Researcher: What surface of the target does the binder cover?

Modeller: A patch of helix, strand and loop, mixing nonpolar and charged side chains, on a nonstructural protein from unclassified Microviridae. Everything said here about structures and binding is computed, not measured.

Researcher: The target sequence is: MKHAVFSVRDTCVGSFLLPMFFQNGAAAVRALGDAVNRPDKDNNFHQHPEHYQLYRVGDFDDETGMLESQVPEFLVDCQSLVR

The starting antibody Fv is: VH: QVQLVESGGGLVKPGGSLRLSCAASGFSFRKHWMNWVRQAPGKGLEWVGRINTKMFNYTTDHAAPVKGRFAISRDDSENTLYLQMNSLKTEDTAVYYCTTAIFQLIEGGYTFSMVWGQGTMVTVSS VL: DIQMTQSPSSLSASVGDRVTITCRAGQSVNDDLNWYQQKPGKAPKLLIYAADDHASGVPSRFSGSGSGTDFTLTISSLQREDFATYYCQQLYSLWSFGGGTKVEIK

Structure prediction before any mutation:
Amino acid sequence: MKHAVFSVRDTCVGSFLLPMFFQNGAAAVRALGDAVNRPDKDNNFHQHPEHYQLYRVGDFDDETGMLESQVPEFLVDCQSLVR
Amino acid sequence: QVQLVESGGGLVKPGGSLRLSCAASGFSFRKHWMNWVRQAPGKGLEWVGRINTKMFNYTTDHAAPVKGRFAISRDDSENTLYLQMNSLKTEDTAVYYCTTAIFQLIEGGYTFSMVWGQGTMVTVSS
Amino acid sequence: DIQMTQSPSSLSASVGDRVTITCRAGQSVNDDLNWYQQKPGKAPKLLIYAADDHASGVPSRFSGSGSGTDFTLTISSLQREDFATYYCQQLYSLWSFGGGTKVEIK
């Protein structure tokens, strides 16, 4: 079975954070939205949502152990997830 | 309001060329992959191709039947997507849609949406 | 290209009927599957995304199920406004659509 791989891009640095696994894009957006709206002064997604973007970056095959990359596909800005 | 509007369709002879436009508004056009999808009269939906963003060098992918004949481009300053169609064939006769996927915040959560234009008709006939 | 096989190609049904439409992918597309409704002269309207999630404003009588290669759209009690053509679409890789299912009034 293949698992979707996502990463958040920090637009101030121009780099992607460590990748994460979710069932699909909707699950990733939901999890990131919850993180964006957690009111914690150490939470950069909450403090600076305009700096972060969610992308799908590949797949992981749990039968072969292969990571497969794709050209990153933009899903959403963290700013758009602010409640 | 999120909107896509296609234009540039019309009648053209086989072997001819035509350029379609898709005007986008209400979302961050420059950040999204953009797609073309067509539908021949009385037939199903067929993906034509897509174009990535400036960050990824505007790379494109095309469906096999149009590869080498169609070219996708975009102008991010004008929020406009283009489809250049060359060497047109009668089987290219279709309504052409531009479309993209977006995620939106709605009451009670986040939702996935597909934005579609209303389409523009291209007729290729002698 | 991932081929999407949709069945049936058409069906006739009465208001109140339960309708089931299936879509099979030639290889796993995980949950990256949309269902659309399309009426003549109109753009497709998204009903279901991620195999089983409702798009905004879609009535609860529409439901999606499945993952991997086999997917189902169910209309639990067909209404007069549901007579349309339905398409599945995979978004796992380069997009592809099923051939469509025309739902007609009996």

Numbering runs sequentially along each chain. H: and L: mark the binder's heavy and light chains, and target residues have no prefix.

The first round takes H:leucine 105 to arginine and H:tyrosine 110 to arginine. What happens?

Modeller: H:Leu105 rests against Arg83. H:Tyr110 lies on Val29, Gly33 and Leu81, with hydrogen bonds to Asn37 and the backbone. The variant ranks far worse and cannot be placed reliably. Added positive charge probably suits neither the nonpolar patch nor nearby Arg83.

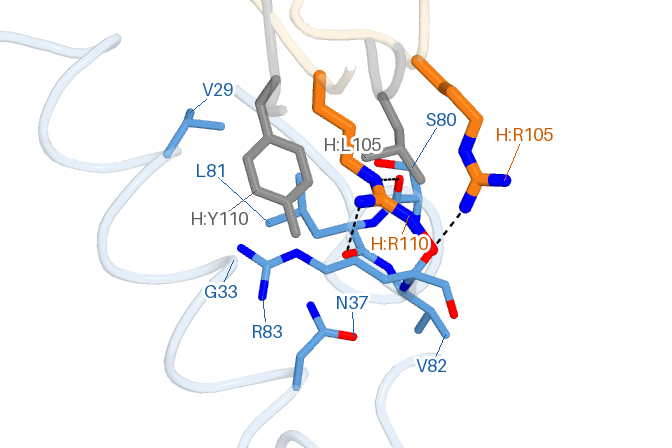
Arginines at H:105 and H:110 near Val29, Leu81 and Arg83, with old side chains gray, new ones orange and target residues blue. These views use one predicted model apiece and draw its polar contacts as dashes; only those that persist from model to model count as bonds in the text.

Researcher: What about L:asparagine 30 to arginine with L:aspartate 32 to asparagine?

Modeller: L:Asn30 hydrogen-bonds to the Lys2 backbone, and L:Asp32 forms a salt bridge with Arg56. Predicted binding is far worse, and the pose is uncertain. Removing an acid and adding a base beside two basic residues may be the cause.

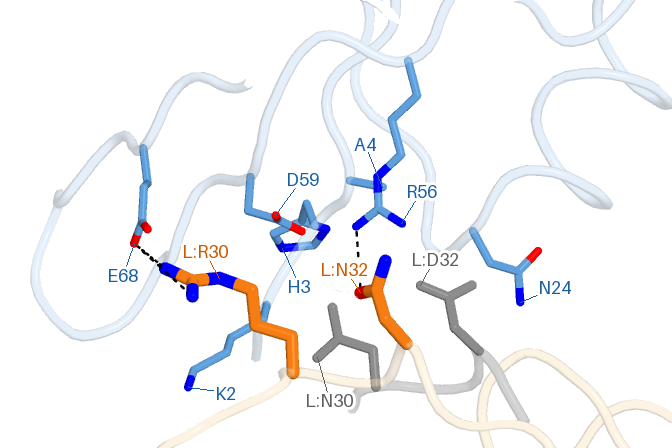
L:Asn30 to arginine and L:Asp32 to asparagine, near Lys2 and Arg56.

Researcher: And L:aspartate 31 to serine with L:alanine 50 to proline?

Modeller: L:Asp31 hydrogen-bonds to Gln23 and contacts Asn24, while L:Ala50 grazes Asn24 and Ala26. The ranking is about level, so the start remains the running best. Serine makes no lasting contact and proline only brushes Asn24, suggesting that the aspartate's contacts are dispensable here.

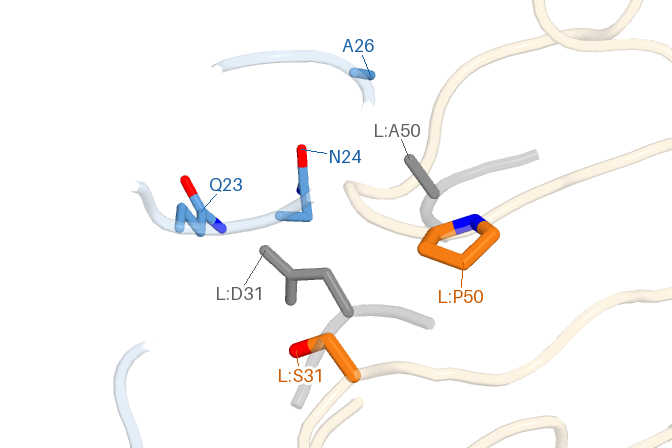
L:Asp31 to serine and L:Ala50 to proline, by Gln23, Asn24 and Ala26.

Researcher: How about H:phenylalanine 103 to threonine with L:tyrosine 49 to arginine?

Modeller: H:Phe103, in the third heavy-chain loop, sits against Gly25, Ala26, Val29, Leu75 and Val76. The framework residue L:Tyr49 also touches Ala26. This pair ranks far worse, with no dependable pose. Threonine is probably too small for that hydrophobic patch, though either edit could be responsible.

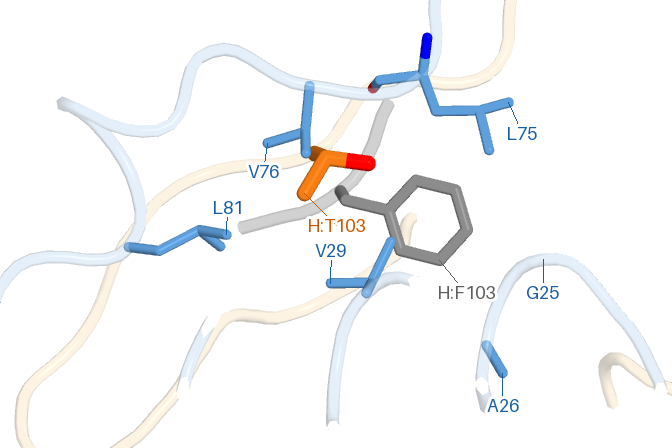
H:Phe103 to threonine, overlaid on the earlier pose, by Val29, Leu75 and Val76.

Researcher: What does L:tyrosine 49 to isoleucine do alone?

Modeller: It replaces the ring against Ala26, and the design is predicted to bind far worse. No clear pose emerges. A branched side chain may be a poor substitute for a flat ring there.

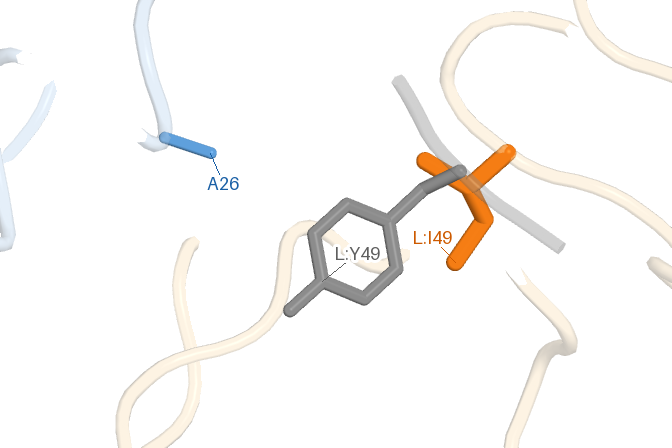
L:Tyr49 to isoleucine, beside Ala26.

Researcher: And L:tyrosine 49 to methionine, at that same Ala26 contact?

Modeller: It ranks worse, again without a trustworthy pose. Hydrophobicity alone seems insufficient. The tyrosine may support neighbouring binder loops, since its small target contact hardly explains these losses.

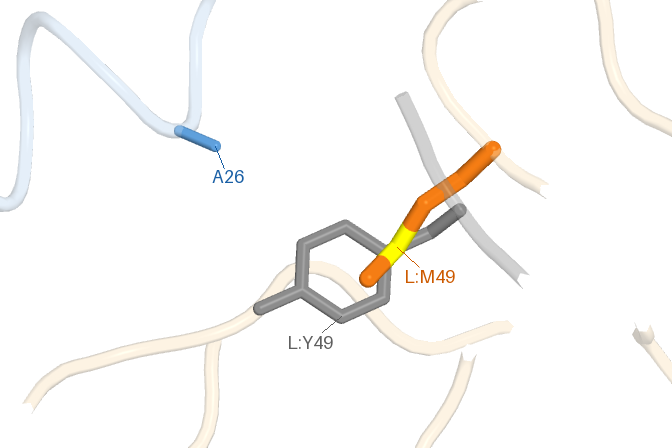
L:Tyr49 to methionine, beside Ala26.

Researcher: Next is L:aspartate 53 to tyrosine. What changes?

Modeller: The aspartate only skims Ala26. Predicted binding is essentially unchanged, and the edit is not kept. The ring does settle on Ala26, but extra contact at this edge apparently adds little.

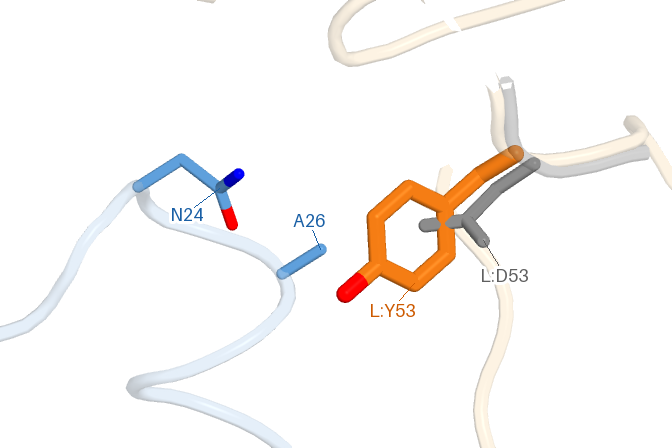
L:Asp53 to tyrosine, near Asn24 and Ala26.

Researcher: What of H:phenylalanine 56 to proline with L:tyrosine 92 to lysine?

Modeller: H:Phe56 covers Tyr55, Val71 and Pro72. L:Tyr92 lies against Lys2 and Arg56 and hydrogen-bonds to Asp59. The result ranks far worse, and its placement is unresolved. Both rings are gone, proline may distort its loop, and lysine may repel the basic residues.

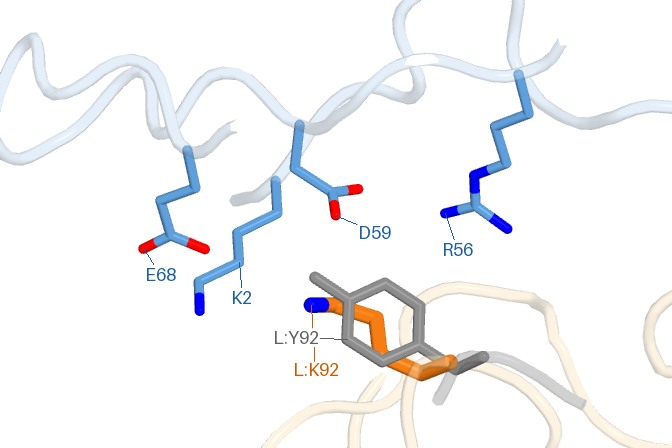
L:Tyr92 to lysine, among Lys2, Arg56, Asp59 and Glu68.

Researcher: How does H:phenylalanine 103 to tryptophan fare?

Modeller: The phenylalanine occupies the patch around Val29, Leu75 and Val76. With tryptophan the design is predicted to bind far better and becomes the running best. The larger ring touches the same residues and probably fills the space more completely, although L:Tyr49 loses its packing on Ala26.

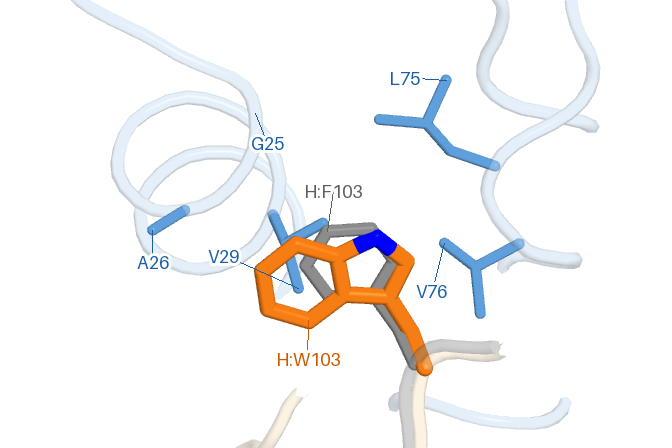
H:Phe103 to tryptophan, against Gly25, Ala26, Val29, Leu75 and Val76.

Researcher: From there, H:asparagine 52 to tyrosine with H:tryptophan 103 to tyrosine?

Modeller: H:Asn52 hardly reaches Val71, and H:Trp103 covers the hydrophobic patch. The pair ranks better, and both edits carry forward. H:Tyr52 now presses on Val71, and H:Trp33 gains contact with Pro72. H:Tyr103 keeps the patch and hydrogen-bonds to the Ala26 backbone. Either ring might contribute.

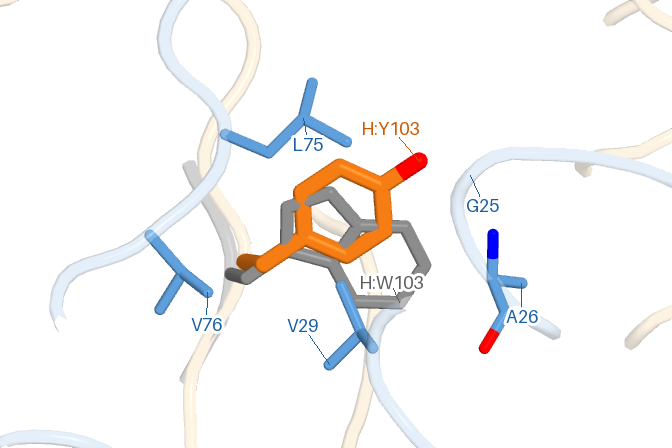
H:Trp103 to tyrosine, by Ala26, Val29, Leu75 and Val76.

Researcher: Then H:tyrosine 52 to glycine with L:aspartate 32 to glutamine?

Modeller: These positions supply the Val71 contact and the Arg56 salt bridge. The ranking is far worse, with no convincing pose. Glycine has no side chain and glutamine no charge, so both interactions are presumably lost.

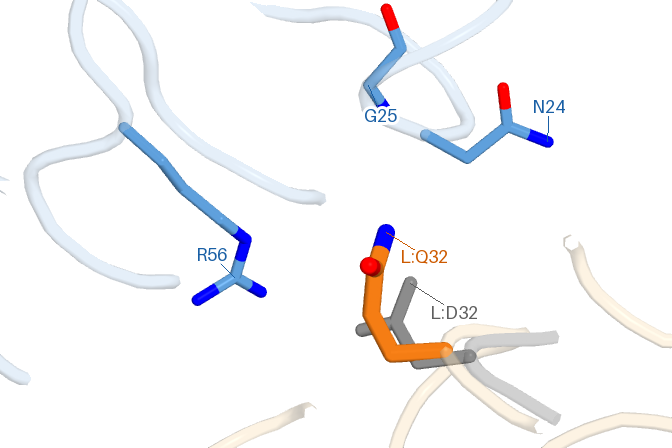
L:Asp32 to glutamine, near Asn24, Gly25 and Arg56.

Researcher: What about H:histidine 32 to isoleucine?

Modeller: The histidine leans on Phe74. The edited design is predicted to bind worse. Isoleucine still touches Phe74, so the contacts leave this unexplained, though a flat ring may fit better.

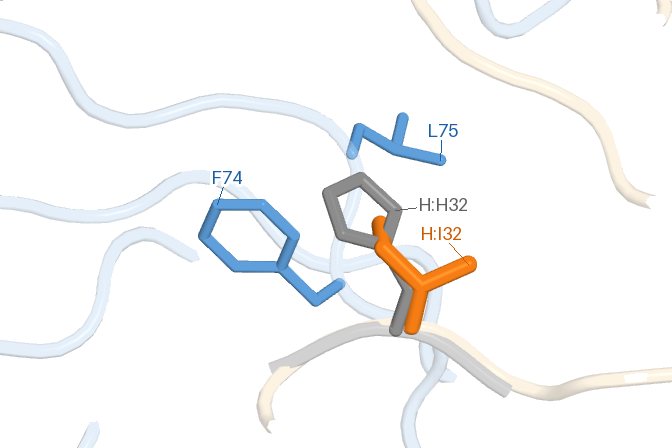
H:His32 to isoleucine, beside Phe74 and Leu75.

Researcher: And H:tyrosine 52 to asparagine, restoring the original residue?

Modeller: The ring on Val71 is removed, and the design ranks worse. Asparagine only grazes Val71 and Pro72, H:Trp33 loses Pro72, and H:Tyr103 loses its backbone hydrogen bond. This single edit shows that H:Tyr52 helps in this design, probably by covering nonpolar surface and steadying the interface.

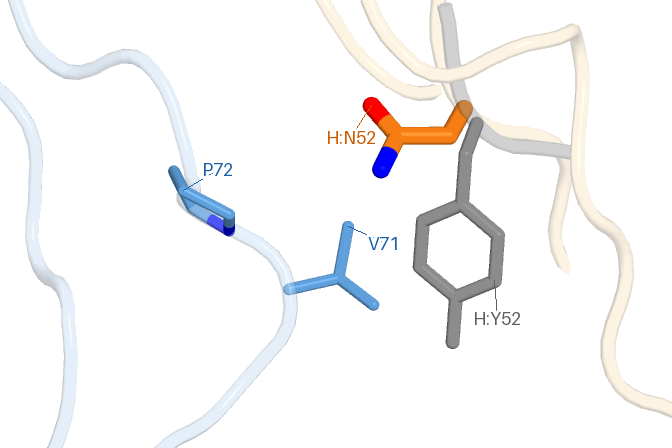
H:Tyr52 to asparagine, near Val71 and Pro72.

Researcher: What follows from L:tyrosine 49 to histidine with L:tyrosine 92 to aspartate?

Modeller: L:Tyr49 now just brushes Ala26, while L:Tyr92 contacts and hydrogen-bonds to Asp59. Predicted binding gets worse. Histidine holds no stable contact. The aspartate forms a salt bridge with Arg56 but sits close to Asp59, where repulsion may offset the gain.

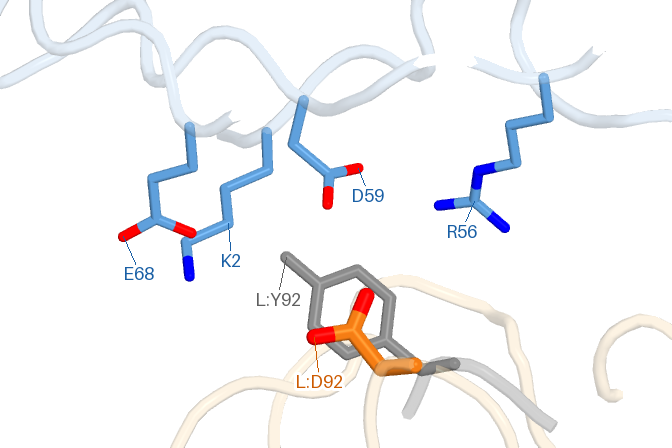
L:Tyr92 to aspartate, among Lys2, Arg56, Asp59 and Glu68.

Researcher: How about L:aspartate 31 to tyrosine with L:aspartate 32 to asparagine?

Modeller: L:Asp31 hydrogen-bonds to Gln23 and Asn24, and L:Asp32 pairs with Arg56. Together the edits rank far worse. Tyrosine rests on Gln23 without those bonds, and asparagine scarcely reaches Arg56. The lost salt bridge is a likely cause, though L:Asp32 is never changed alone.

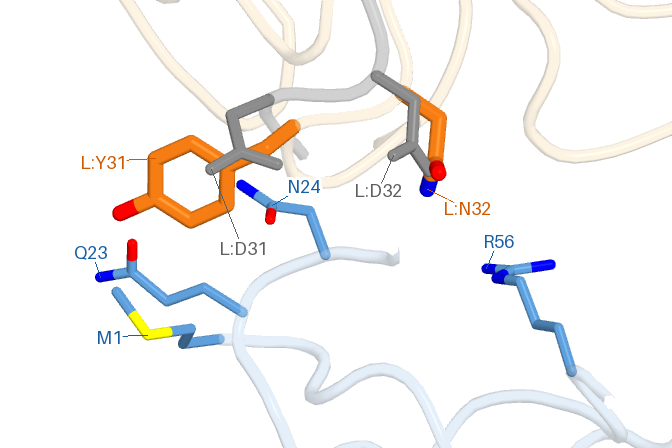
L:Asp31 to tyrosine and L:Asp32 to asparagine, near Gln23, Asn24 and Arg56.

Researcher: And H:lysine 31 to glutamate with L:aspartate 53 to serine?

Modeller: H:Lys31 lies on Phe74 and forms a salt bridge with Asp77, while L:Asp53 skims Ala26 and Arg30. This design is predicted to bind better and becomes the running best. Glutamate keeps the Phe74 contact without the salt bridge, and serine has no consistent partner. The contacts explain neither the gain nor which edit provides it.

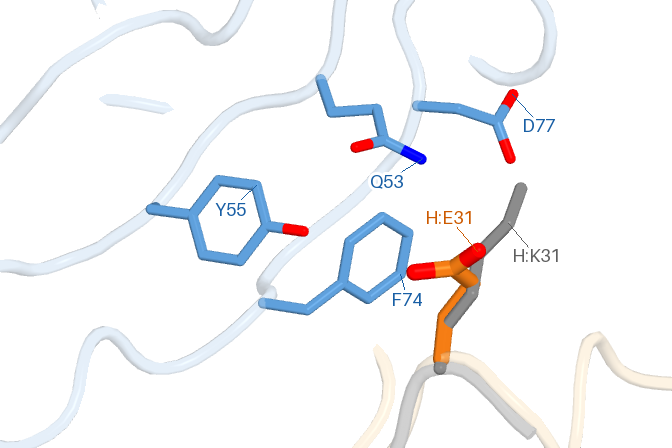
H:Lys31 to glutamate, near Phe74 and Asp77.

Researcher: What about H:tyrosine 52 to proline with L:tyrosine 49 to proline?

Modeller: The first ring sits on Val71, and the second lightly touches Ala26. The variant ranks far worse. Neither proline maintains target contact, and H:Tyr103 loses its packing on Ala26. Lost rings and constrained backbones may both matter.

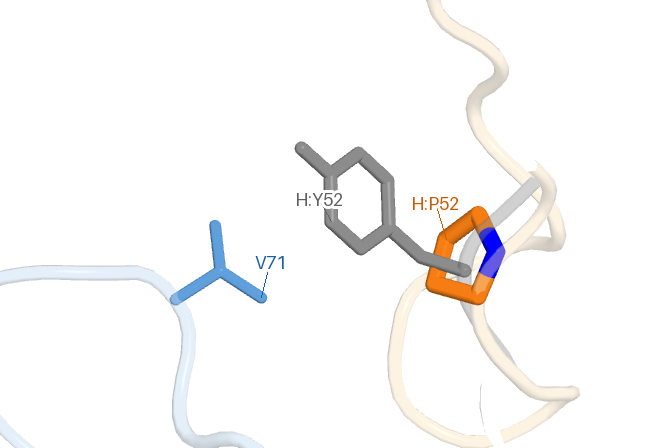
H:Tyr52 to proline, beside Val71.

Researcher: Which design is best overall?

Modeller: The one carrying H:Glu31, H:Tyr52, H:Tyr103 and L:Ser53. It ranks far better than the start, with a confidently predicted interface. Its sequence is: VH: QVQLVESGGGLVKPGGSLRLSCAASGFSFREHWMNWVRQAPGKGLEWVGRIYTKMFNYTTDHAAPVKGRFAISRDDSENTLYLQMNSLKTEDTAVYYCTTAIYQLIEGGYTFSMVWGQGTMVTVSS VL: DIQMTQSPSSLSASVGDRVTITCRAGQSVNDDLNWYQQKPGKAPKLLIYAADSHASGVPSRFSGSGSGTDFTLTISSLQREDFATYYCQQLYSLWSFGGGTKVEIK

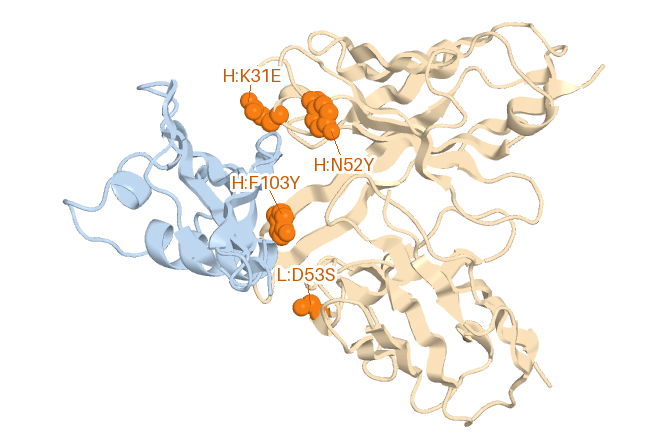
The final complex, with the target pale blue, the binder pale orange and side chains that differ from the start as orange spheres.

Researcher: So what does this target want from a binder?

Modeller: The predictions favor aromatic rings on its nonpolar patches: tryptophan or tyrosine at H:103 against Val29, Leu75 and Val76, and tyrosine at H:52 on Val71, alongside H:Trp33 and H:Phe56. They prefer histidine to isoleucine at H:32, on Phe74, and tyrosine at L:49 despite its slight contact.

Paired edits give less certain support for keeping H:Tyr110 between Val29 and Leu81, an acid at L:32 facing Arg56, and L:Tyr92 bonded to Asp59. L:53 appears tolerant, and the salt bridge to Asp77 is not required. The predictions argue against trading the interface rings for small residues, proline or charged side chains, and against adding positive charge near Lys2, Arg56 or Arg83.